Scientist: The target is a YCII-related domain-containing protein from Actinomycetes.

Target sequence: MSPSENLPRFMILIYEREAPESALAAPPTVLEAHLRLPGRIAETGAQIISGNAMGPPEHAVSIRDNTPSSGSMSGSMLAGYFLVEASDMDHAVWIGRMIPVIDGWVEVRPVLMS

Starting antibody Fv, numbered sequentially along each chain: VH: QVQLQQSGPRLVRPSQTLSLTCAISGDSKSNSISLDSWIRQSPSRGLEWLGRTLYSSYWINDYAVSVKSRITVNPDTSRNQFTLQLNSVTPEDTALYYCARDRMDHLFRSFDPFAYWGQGTLVTVSS VL: QSALTQPASVSGSPGQSITISCTGTSSDGGRIGLVNWYQQHPDKAPKVLLYETSKRASGVSSRFSGSKSGNTASLTISGLQAEDQADYHCSSQVGADTLVFGGGTKLTVL

Predicted complex (target, then binder):
Amino acid sequence: MSPSENLPRFMILIYEREAPESALAAPPTVLEAHLRLPGRIAETGAQIISGNAMGPPEHAVSIRDNTPSSGSMSGSMLAGYFLVEASDMDHAVWIGRMIPVIDGWVEVRPVLMS
Amino acid sequence: QVQLQQSGPRLVRPSQTLSLTCAISGDSKSNSISLDSWIRQSPSRGLEWLGRTLYSSYWINDYAVSVKSRITVNPDTSRNQFTLQLNSVTPEDTALYYCARDRMDHLFRSFDPFAYWGQGTLVTVSS
Amino acid sequence: QSALTQPASVSGSPGQSITISCTGTSSDGGRIGLVNWYQQHPDKAPKVLLYETSKRASGVSSRFSGSKSGNTASLTISGLQAEDQADYHCSSQVGADTLVFGGGTKLTVL
């Protein structure tokens, strides 16, 4: 396979039922899983391009029709994300199953037009 | 400002145990959770990661295959320190030894490995 | 067995751009993980330049940049300066529990 060939990209969105306040509240198994995650993903032939934790929804500003308002309009507890390169959707979903969550879920979405 | 200060003997005889200590100061953010490593450097092998300890409510260690049978890395949270023990040393263990601490975001989703380094301790293994 | 391969030396003149490569070698079968880059001046401990392949550590000049394509990561230094003369090391996580370093690259500024 050519080194210059781009793999498809996927967003992995992390939702937590309660917004995490700090890493100190995370169970030890979640900390260990995050530590090991980049290596496990690399073993599959994929990679993490970027990822971040996000502040809680009450710190959000929602903008509709050019009008800002406090808080998240979605009502969702989006807590973080990873952007990954993977061979296909099945591969990205496999990566999604590795993503540690405390009390929540993960959503895998393809990124259109790499 | 995070600082890592190393201590321990600089001469060790073959078959003995090499023991080094790394004391950390100035890190107010991570007193209860830390990820710390030992790394050594020699002209023949360059930089060589030896092992790490992730400390939280308990501790988890990972060790390089080349030393896994002889190495222990232990946290000492009461003194904000961690230690290296390398058993059954030979002259091939002669190297400059570093400790290092990772910087992590508060949700452990991003890691800056070996963001802080100790000053180095040259350990000679010789009869 | 996995290893990271770097060129042993590179050289450049002040003001030029240079690139140092870091390539994963074949025993792991897969891609290298996120790649980190460290600068080491003589008789000093290494200092982090880049982490997670392309993120600059705090206080690091934007002259330093990083990228990865396939199993090769690259450190690029633009606007080369005399103080950039140093050894440069890459590292990556291989598998769930192993970190490795490249062999190091000596940069000479002519």
């Amino acid at each position: 396979m050519s080194p210059s060939e781009n793999l498809p990209r996927f967003m992995i969105l992390i939702y937590e039922r309660e917004a995490p306040e700090s890493a100190l509240a995370a169970p030890p198994t979640v900390l260990e899983a995050h530590l090991r995650l980049p290596g496990r993903i690399a073993e599959t032939g994929a990679q993490i391009i970027s990822g971040n934790a996000m502040g809680p929804p009450e710190h959000a500003v929602s903008i509709r029709d050019n009008t800002p308002s406090s808080g998240s309009m979605s009502g969702s507890m989006l807590a973080g994300y990873f952007l990954v390169e993977a061979s296909d959707m099945d591969h990205a979903v496999w990566i999604g199953r590795m993503i540690p969550v405390i009390d929540g879920w993960v959503e895998v979405r393809p990124v259109l037009m790499s | 400002q995070v600082q890592l200060q190393q201590s321990g003997p600089r001469l060790v005889r073959p078959s003995q145990t090499l023991s080094l200590t790394c004391a950390i100061s100035g890190d107010s953010k991570s007193n209860s959770i830390s990820l710390d490593s030992w790394i050594r450097q020699s002209p023949s092998r360059g930089l060589e990661w030896l092992g790490r300890t992730l400390y939280s409510s308990y501790w988890i260690n990972d060790y390089a295959v080349s030393v896994k049978s002889r190495i222990t890395v232990n946290p000492d949270t009461s003194r904000n320190q961690f230690t290296l023990q390398l058993n059954s040393v030979t002259p091939e263990d002669t190297a400059l030894y570093y400790c290092a601490r990772d910087r992590m975001d508060h949700l452990f989703r991003s890691f800056d490995p070996f963001a802080y380094w100790g000053q180095g301790t040259l350990v000679t293994v010789s009869s | 067995q996995s290893a990271l391969t770097q060129p042993a030396s590179v050289s450049g003149s002040p003001g030029q751009s240079i690139t140092i490569s870091c390539t994963g070698t074949s025993s792991d079968g897969g891609r290298i993980g996120l790649v980190n880059w460290y600068q080491q001046h003589p008789d000093k401990a290494p200092k982090v330049l880049l982490y997670e392949t392309s993120k600059r550590a705090s206080g690091v000049s934007s002259r330093f940049s990083g990228s990865k394509s396939g199993n090769t990561a690259s450190l690029t230094i633009s606007g080369l300066q005399a103080e950039d003369q140093a050894d440069y090391h890459c590292s990556s996580q291989v598998g769930a529990d192993t970190l490795v370093f490249g062999g190091g690259t000596k940069l000479t500024v002519l």

Colleague: All structures and binding outcomes here are computed estimates, and none has been measured.

Scientist: The first step combines VH L35Y and R52S. Both old residues rest on target Leu35, and VH Arg52 also sits near the like-charged target Arg36. Does the pair improve binding?

Colleague: No, predicted binding is far worse, and the complex cannot be placed reliably. Any relief of charge repulsion is probably outweighed by disturbed packing around target Leu35, though either change could be responsible.

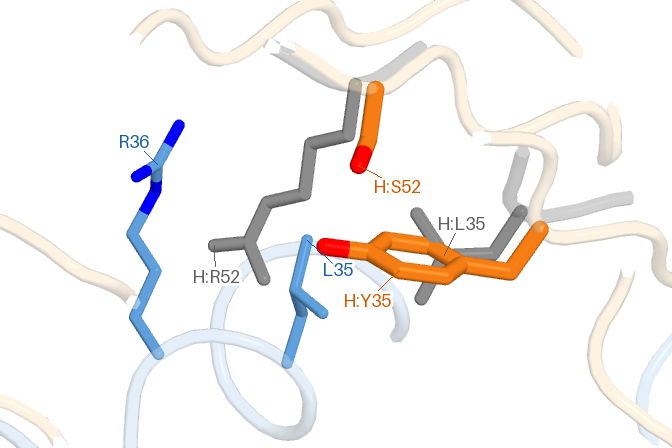
VH L35Y and R52S are laid onto the earlier pose by target Leu35 and Arg36, with old side chains gray, new ones orange and target residues blue. Each close-up shows one of several predicted models, with close polar atoms joined by dashes; a bond that most other predictions lack is treated as absent in the text.

Scientist: VL Ala96, in CDR-L3, touches target Arg36 and hydrogen-bonds to it through its backbone. If built, would A96Q beat the starting design?

Colleague: Probably not; it is expected to fall far short. No dependable pose emerges, but glutamine may be too long for a spot where the backbone comes so close to the target.

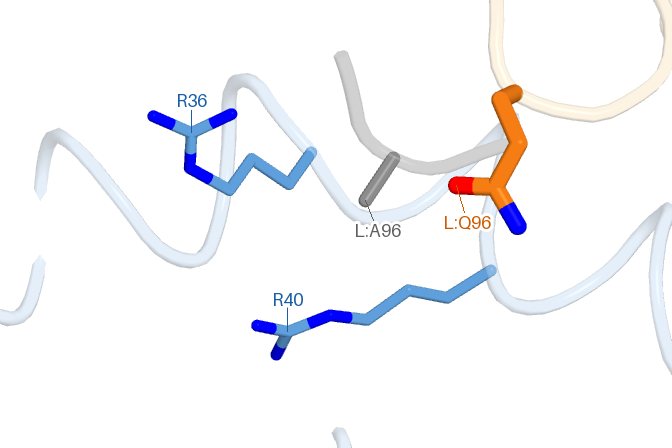
VL A96Q is overlaid on the earlier pose beside target Arg36 and Arg40.

Scientist: VH Ile33 contacts target Ala23, Leu24 and Leu31, while VL Gln93 lies against target Gly39. Is VH I33L with VL Q93E harmful or helpful?

Colleague: Very harmful, by prediction, and the binding geometry becomes uncertain. Leucine's different branching might fit the hydrophobic patch poorly, or glutamate might bury an unpaired charge.

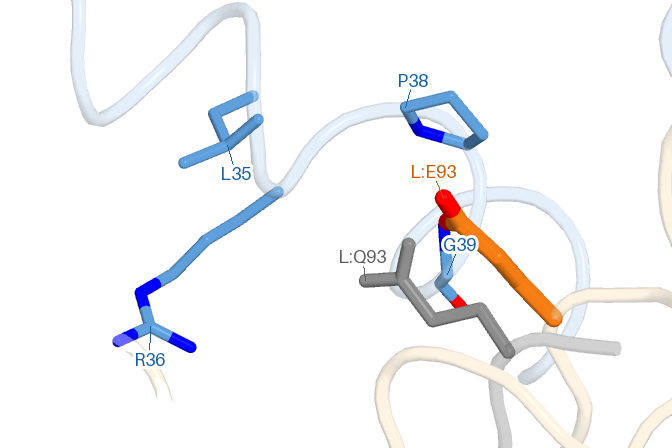
VL Q93E is shown with target Leu35, Arg36, Pro38 and Gly39.

Scientist: Back to VH Arg52, in CDR-H2, beside target Leu35 and Arg36. Does R52N alone loosen the hold?

Colleague: Yes, the modelled hold is greatly reduced, with no trustworthy pose. Asparagine and serine are both shorter than arginine, so reaching target Leu35 may matter more than avoiding the nearby positive charge.

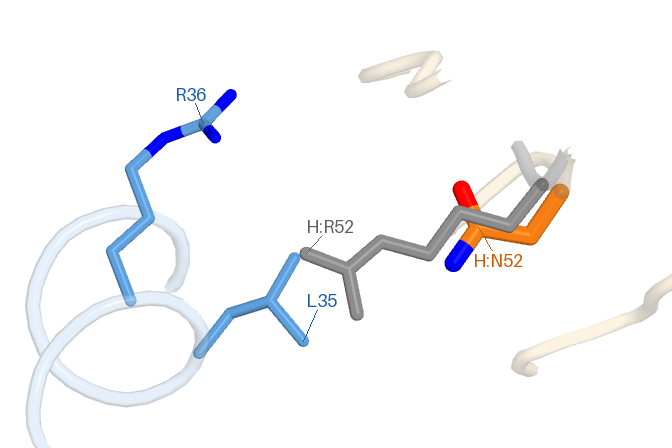
VH R52N is superimposed on the earlier pose near target Leu35 and Arg36.

Scientist: VH Ile60 leans on target Glu32, and VL Leu34 on target Ile48. Does VH I60D with VL L34V make a stronger binder?

Colleague: No, a far weaker one is predicted, and its contacts are unclear. Aspartate could repel target Glu32, and valine could fall short of target Ile48, but this step cannot separate the two.

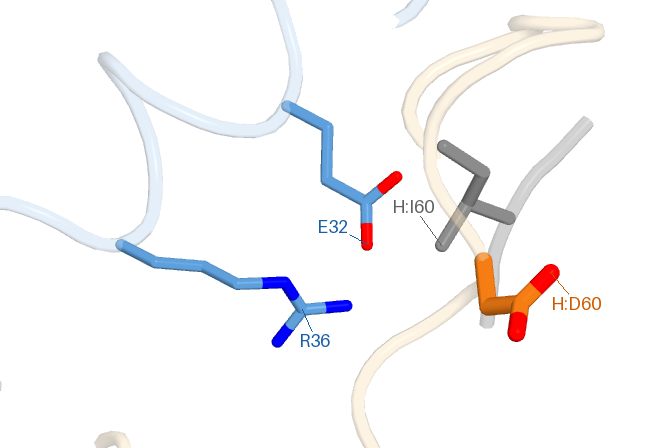
VH I60D is laid onto the earlier pose next to target Glu32 and Arg36.

Scientist: VH His106, in CDR-H3, only grazes target Glu21, Ser22 and Ala23. Does H106G make binding better?

Colleague: No, computed binding drops sharply, leaving no reliable pose. Such light contacts don't explain that; glycine may make the loop too flexible.

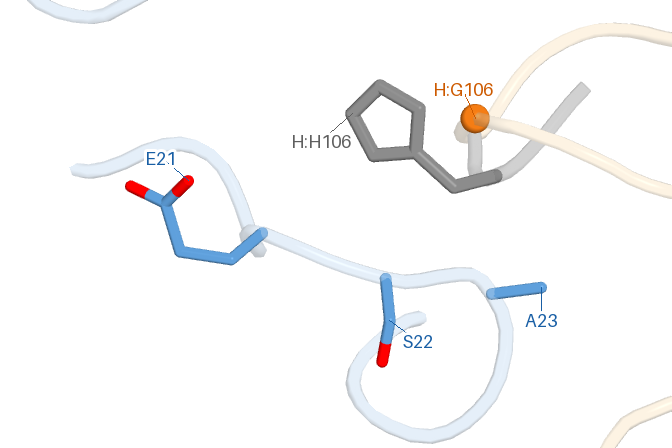
VH H106G appears with target Glu21, Ser22 and Ala23.

Scientist: VL Gly95, in CDR-L3, is just within reach of target Gly39 and Glu43. Would G95S beat the working design, which is still the starting sequence?

Colleague: Most likely, yes; it is predicted to bind better and is carried forward. The serine settles against target Glu43, and VL Lys68 gains a hydrogen bond to the backbone of target Ile48, although VH Arg109 leaves target Ile14 and Phe82. A small side chain plausibly fills a gap and steadies the loop.

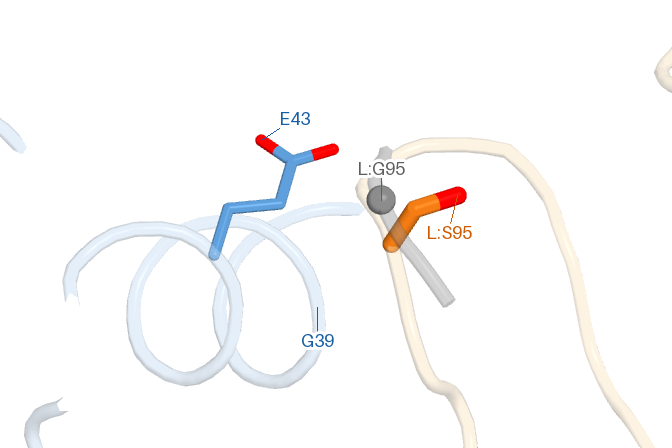
VL G95S is drawn with target Gly39 and Glu43.

Scientist: In CDR-L1, VL Arg31 touches target Gly45 and Gln47 and hydrogen-bonds to that glycine's backbone, while VL Gly33 skims target Ala42. Do R31A and G33Y together help or harm?

Colleague: They do great harm to the modelled complex. The tyrosine meets target Ala42 and Ile48, but the alanine makes no lasting contact, and VL Lys68 loses its bond to target Ile48. Removing arginine or crowding the loop could each explain it.

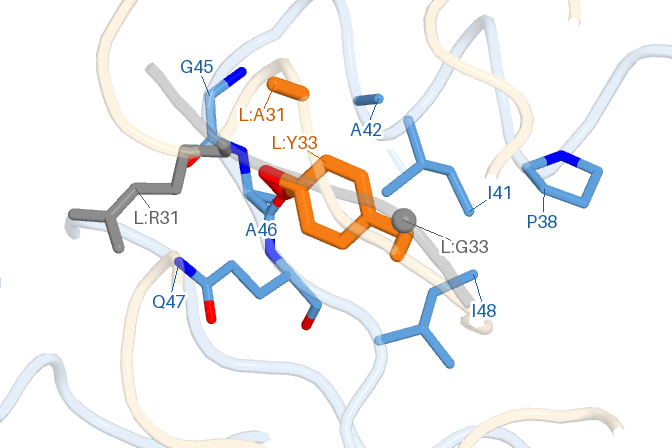
VL R31A and G33Y are shown with target residues including Ala42, Gly45, Gln47 and Ile48.

Scientist: Between those positions, VL Ile32 brushes target Gln47. Does I32Y reduce the hold?

Colleague: No, the predicted hold becomes firmer, and the change joins the working design. The tyrosine makes only faint contact with target Ala42, Gln47 and Ile48, so the benefit may be indirect. Nearby, VL Arg31 gains packing against target Ala42, and VL Lys68 against target Ile48.

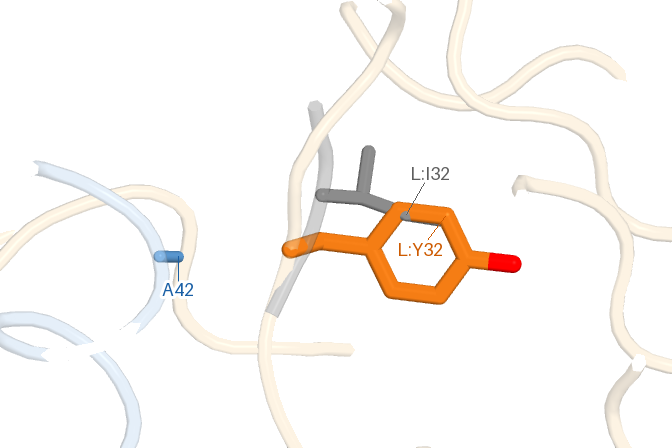
VL I32Y appears beside target Ala42.

Scientist: VH Arg109 now forms a salt bridge with target Glu16 and rests on target His34. VL Val94 hardly reaches target Ala42 and Glu43. Is the variant with VH R109K and VL V94A stronger?

Colleague: No, it is computed to be much weaker. The lysine merely skims target Gly51, Asn52 and Ala53, the alanine has no stable contact, and VH Phe111 comes off target His34. Charge alone may not replace arginine's broad, flat tip, though V94A could share the blame.

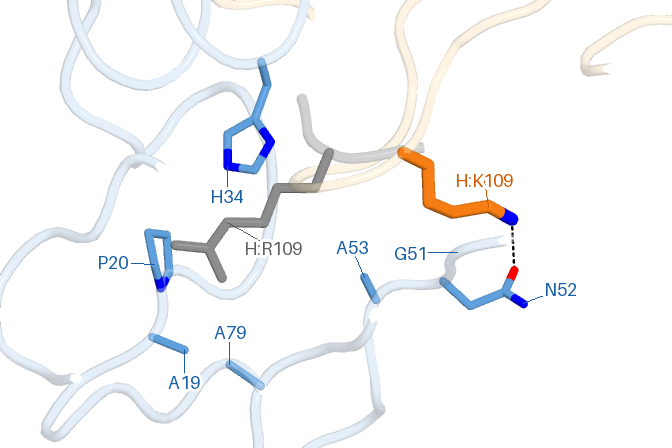
VH R109K is drawn with target residues including His34, Gly51, Asn52 and Ala53.

Scientist: VL Tyr32 lightly touches target Ala42, Gln47 and Ile48, and VL Leu34 sits on that same isoleucine. Do Y32F and L34F improve binding?

Colleague: Yes, predicted binding goes up, and both are kept. VL Phe34 spreads across target Pro38, Ile48, Ser50, Gly51 and Phe82, while the backbone of VL Phe32 hydrogen-bonds to target Gln47. Farther off, VH Tyr58 gains a hydrogen bond to target Glu32. The ring at VL position 34 probably fills a largely hydrophobic hollow better than leucine, but neither change is tested alone.

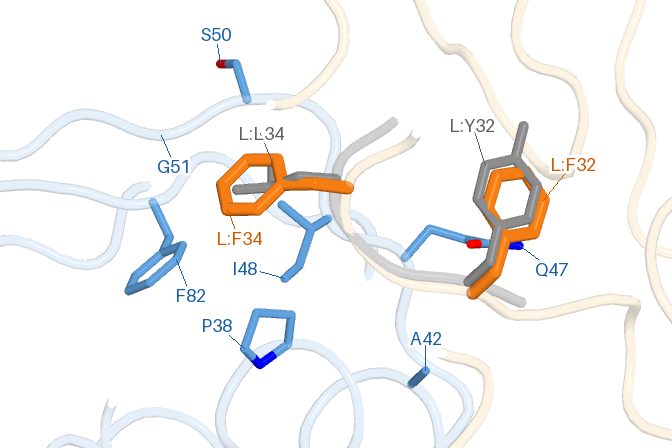
VL L34F and Y32F are shown with target Pro38, Ala42, Gln47, Ile48, Ser50, Gly51 and Phe82.

Scientist: VL Arg31 now lies against target Ala42 and Gly45, hydrogen-bonding to the alanine's backbone. Would R31E outdo the working design?

Colleague: Probably not; it is predicted to fall far behind. Glutamate keeps the packing but loses the hydrogen bond, and CDR-H3 contacts rearrange. Like alanine, its side chain cannot donate to a backbone carbonyl, which may be what this position needs.

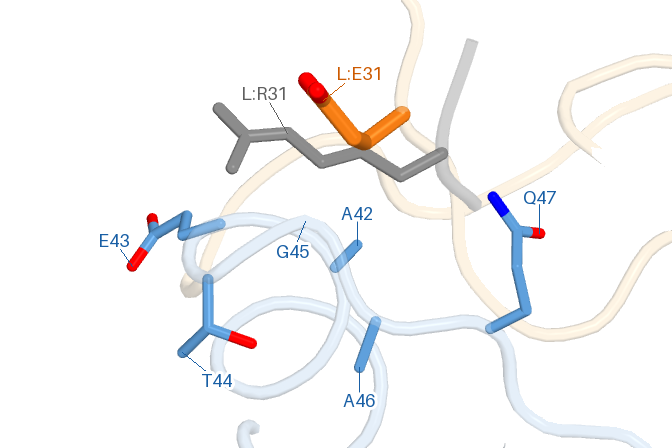
VL R31E appears along the target stretch from Ala42 to Gln47.

Scientist: VH Ser56, in CDR-H2, makes glancing contact with target Leu31. Is S56I harmful or helpful?

Colleague: Helpful, in the prediction, so it enters the working design. The isoleucine nestles against target Leu31 and Glu32, while VH Ser57 reaches target Pro28 and VH Phe108 reaches target Leu35. A branched hydrocarbon likely covers this helix face better than a small hydroxyl group.

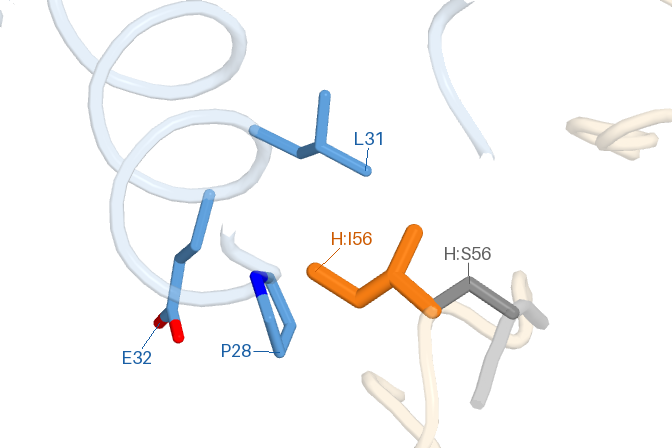
VH S56I is drawn with target Pro28, Leu31 and Glu32.

Scientist: VH Tyr58 rests on target Pro28 and Glu32 and hydrogen-bonds to the glutamate. Does Y58W weaken the hold?

Colleague: Yes, the modelled hold is reduced. Tryptophan retains the hydrogen bond and the proline contact, but trades packing on target Glu32 for Thr29. VH Phe108 loses target Leu31 and Leu35, and VH His106 loses its backbone bond to target Ala23. The larger ring may nudge VH out of position.

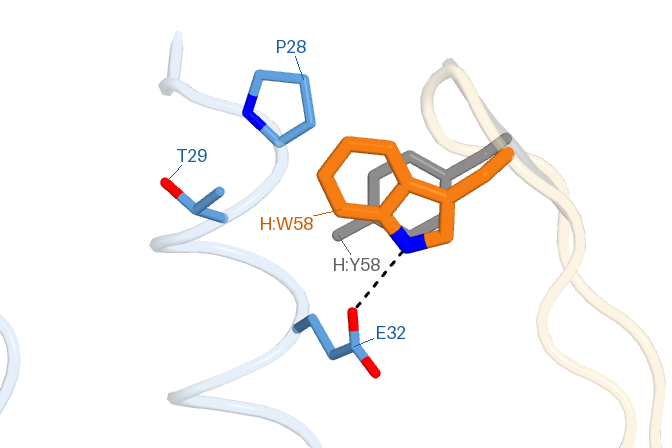
VH Y58W is shown with target Pro28, Thr29 and Glu32.

Scientist: Which design ranks best overall?

Colleague: The one carrying VH S56I with VL I32F, L34F and G95S. It is predicted to bind far better than the start, and its interface is modelled with confidence.

Its sequence: VH: QVQLQQSGPRLVRPSQTLSLTCAISGDSKSNSISLDSWIRQSPSRGLEWLGRTLYISYWINDYAVSVKSRITVNPDTSRNQFTLQLNSVTPEDTALYYCARDRMDHLFRSFDPFAYWGQGTLVTVSS VL: QSALTQPASVSGSPGQSITISCTGTSSDGGRFGFVNWYQQHPDKAPKVLLYETSKRASGVSSRFSGSKSGNTASLTISGLQAEDQADYHCSSQVSADTLVFGGGTKLTVL

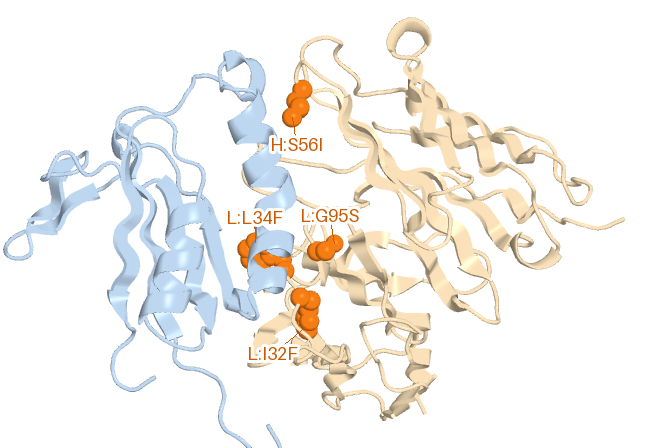
The final complex shows the target in pale blue and the binder in pale orange, with side chains that differ from the start as orange spheres.

Scientist: What does this target want from a binder?

Colleague: The predictions favor hydrophobic cover along the target helix from Pro28 to Leu35, supplied by VH Leu54, Ile56, Ile60, Phe108 and Phe111. Around it, VH Tyr58 hydrogen-bonds to target Glu32, VH Asp62 pairs with target Arg36, and the long side chain of VH Arg52 reaches target Leu35.

In VL, they favor aromatic rings at positions 32 and 34, the latter facing target Ile48 and Phe82. They also prefer arginine at VL position 31, and the small VL Ser95 and Ala96 near target Glu43 and Arg36.

They argue against shortening VH Arg52, putting glycine at VH 106 or tryptophan at VH 58, and putting glutamate at VL 31 or glutamine at VL 96. Acidic residues at VH 60 or VL 93 and lysine at VH 109 also look unfavorable, though that evidence comes only from paired changes.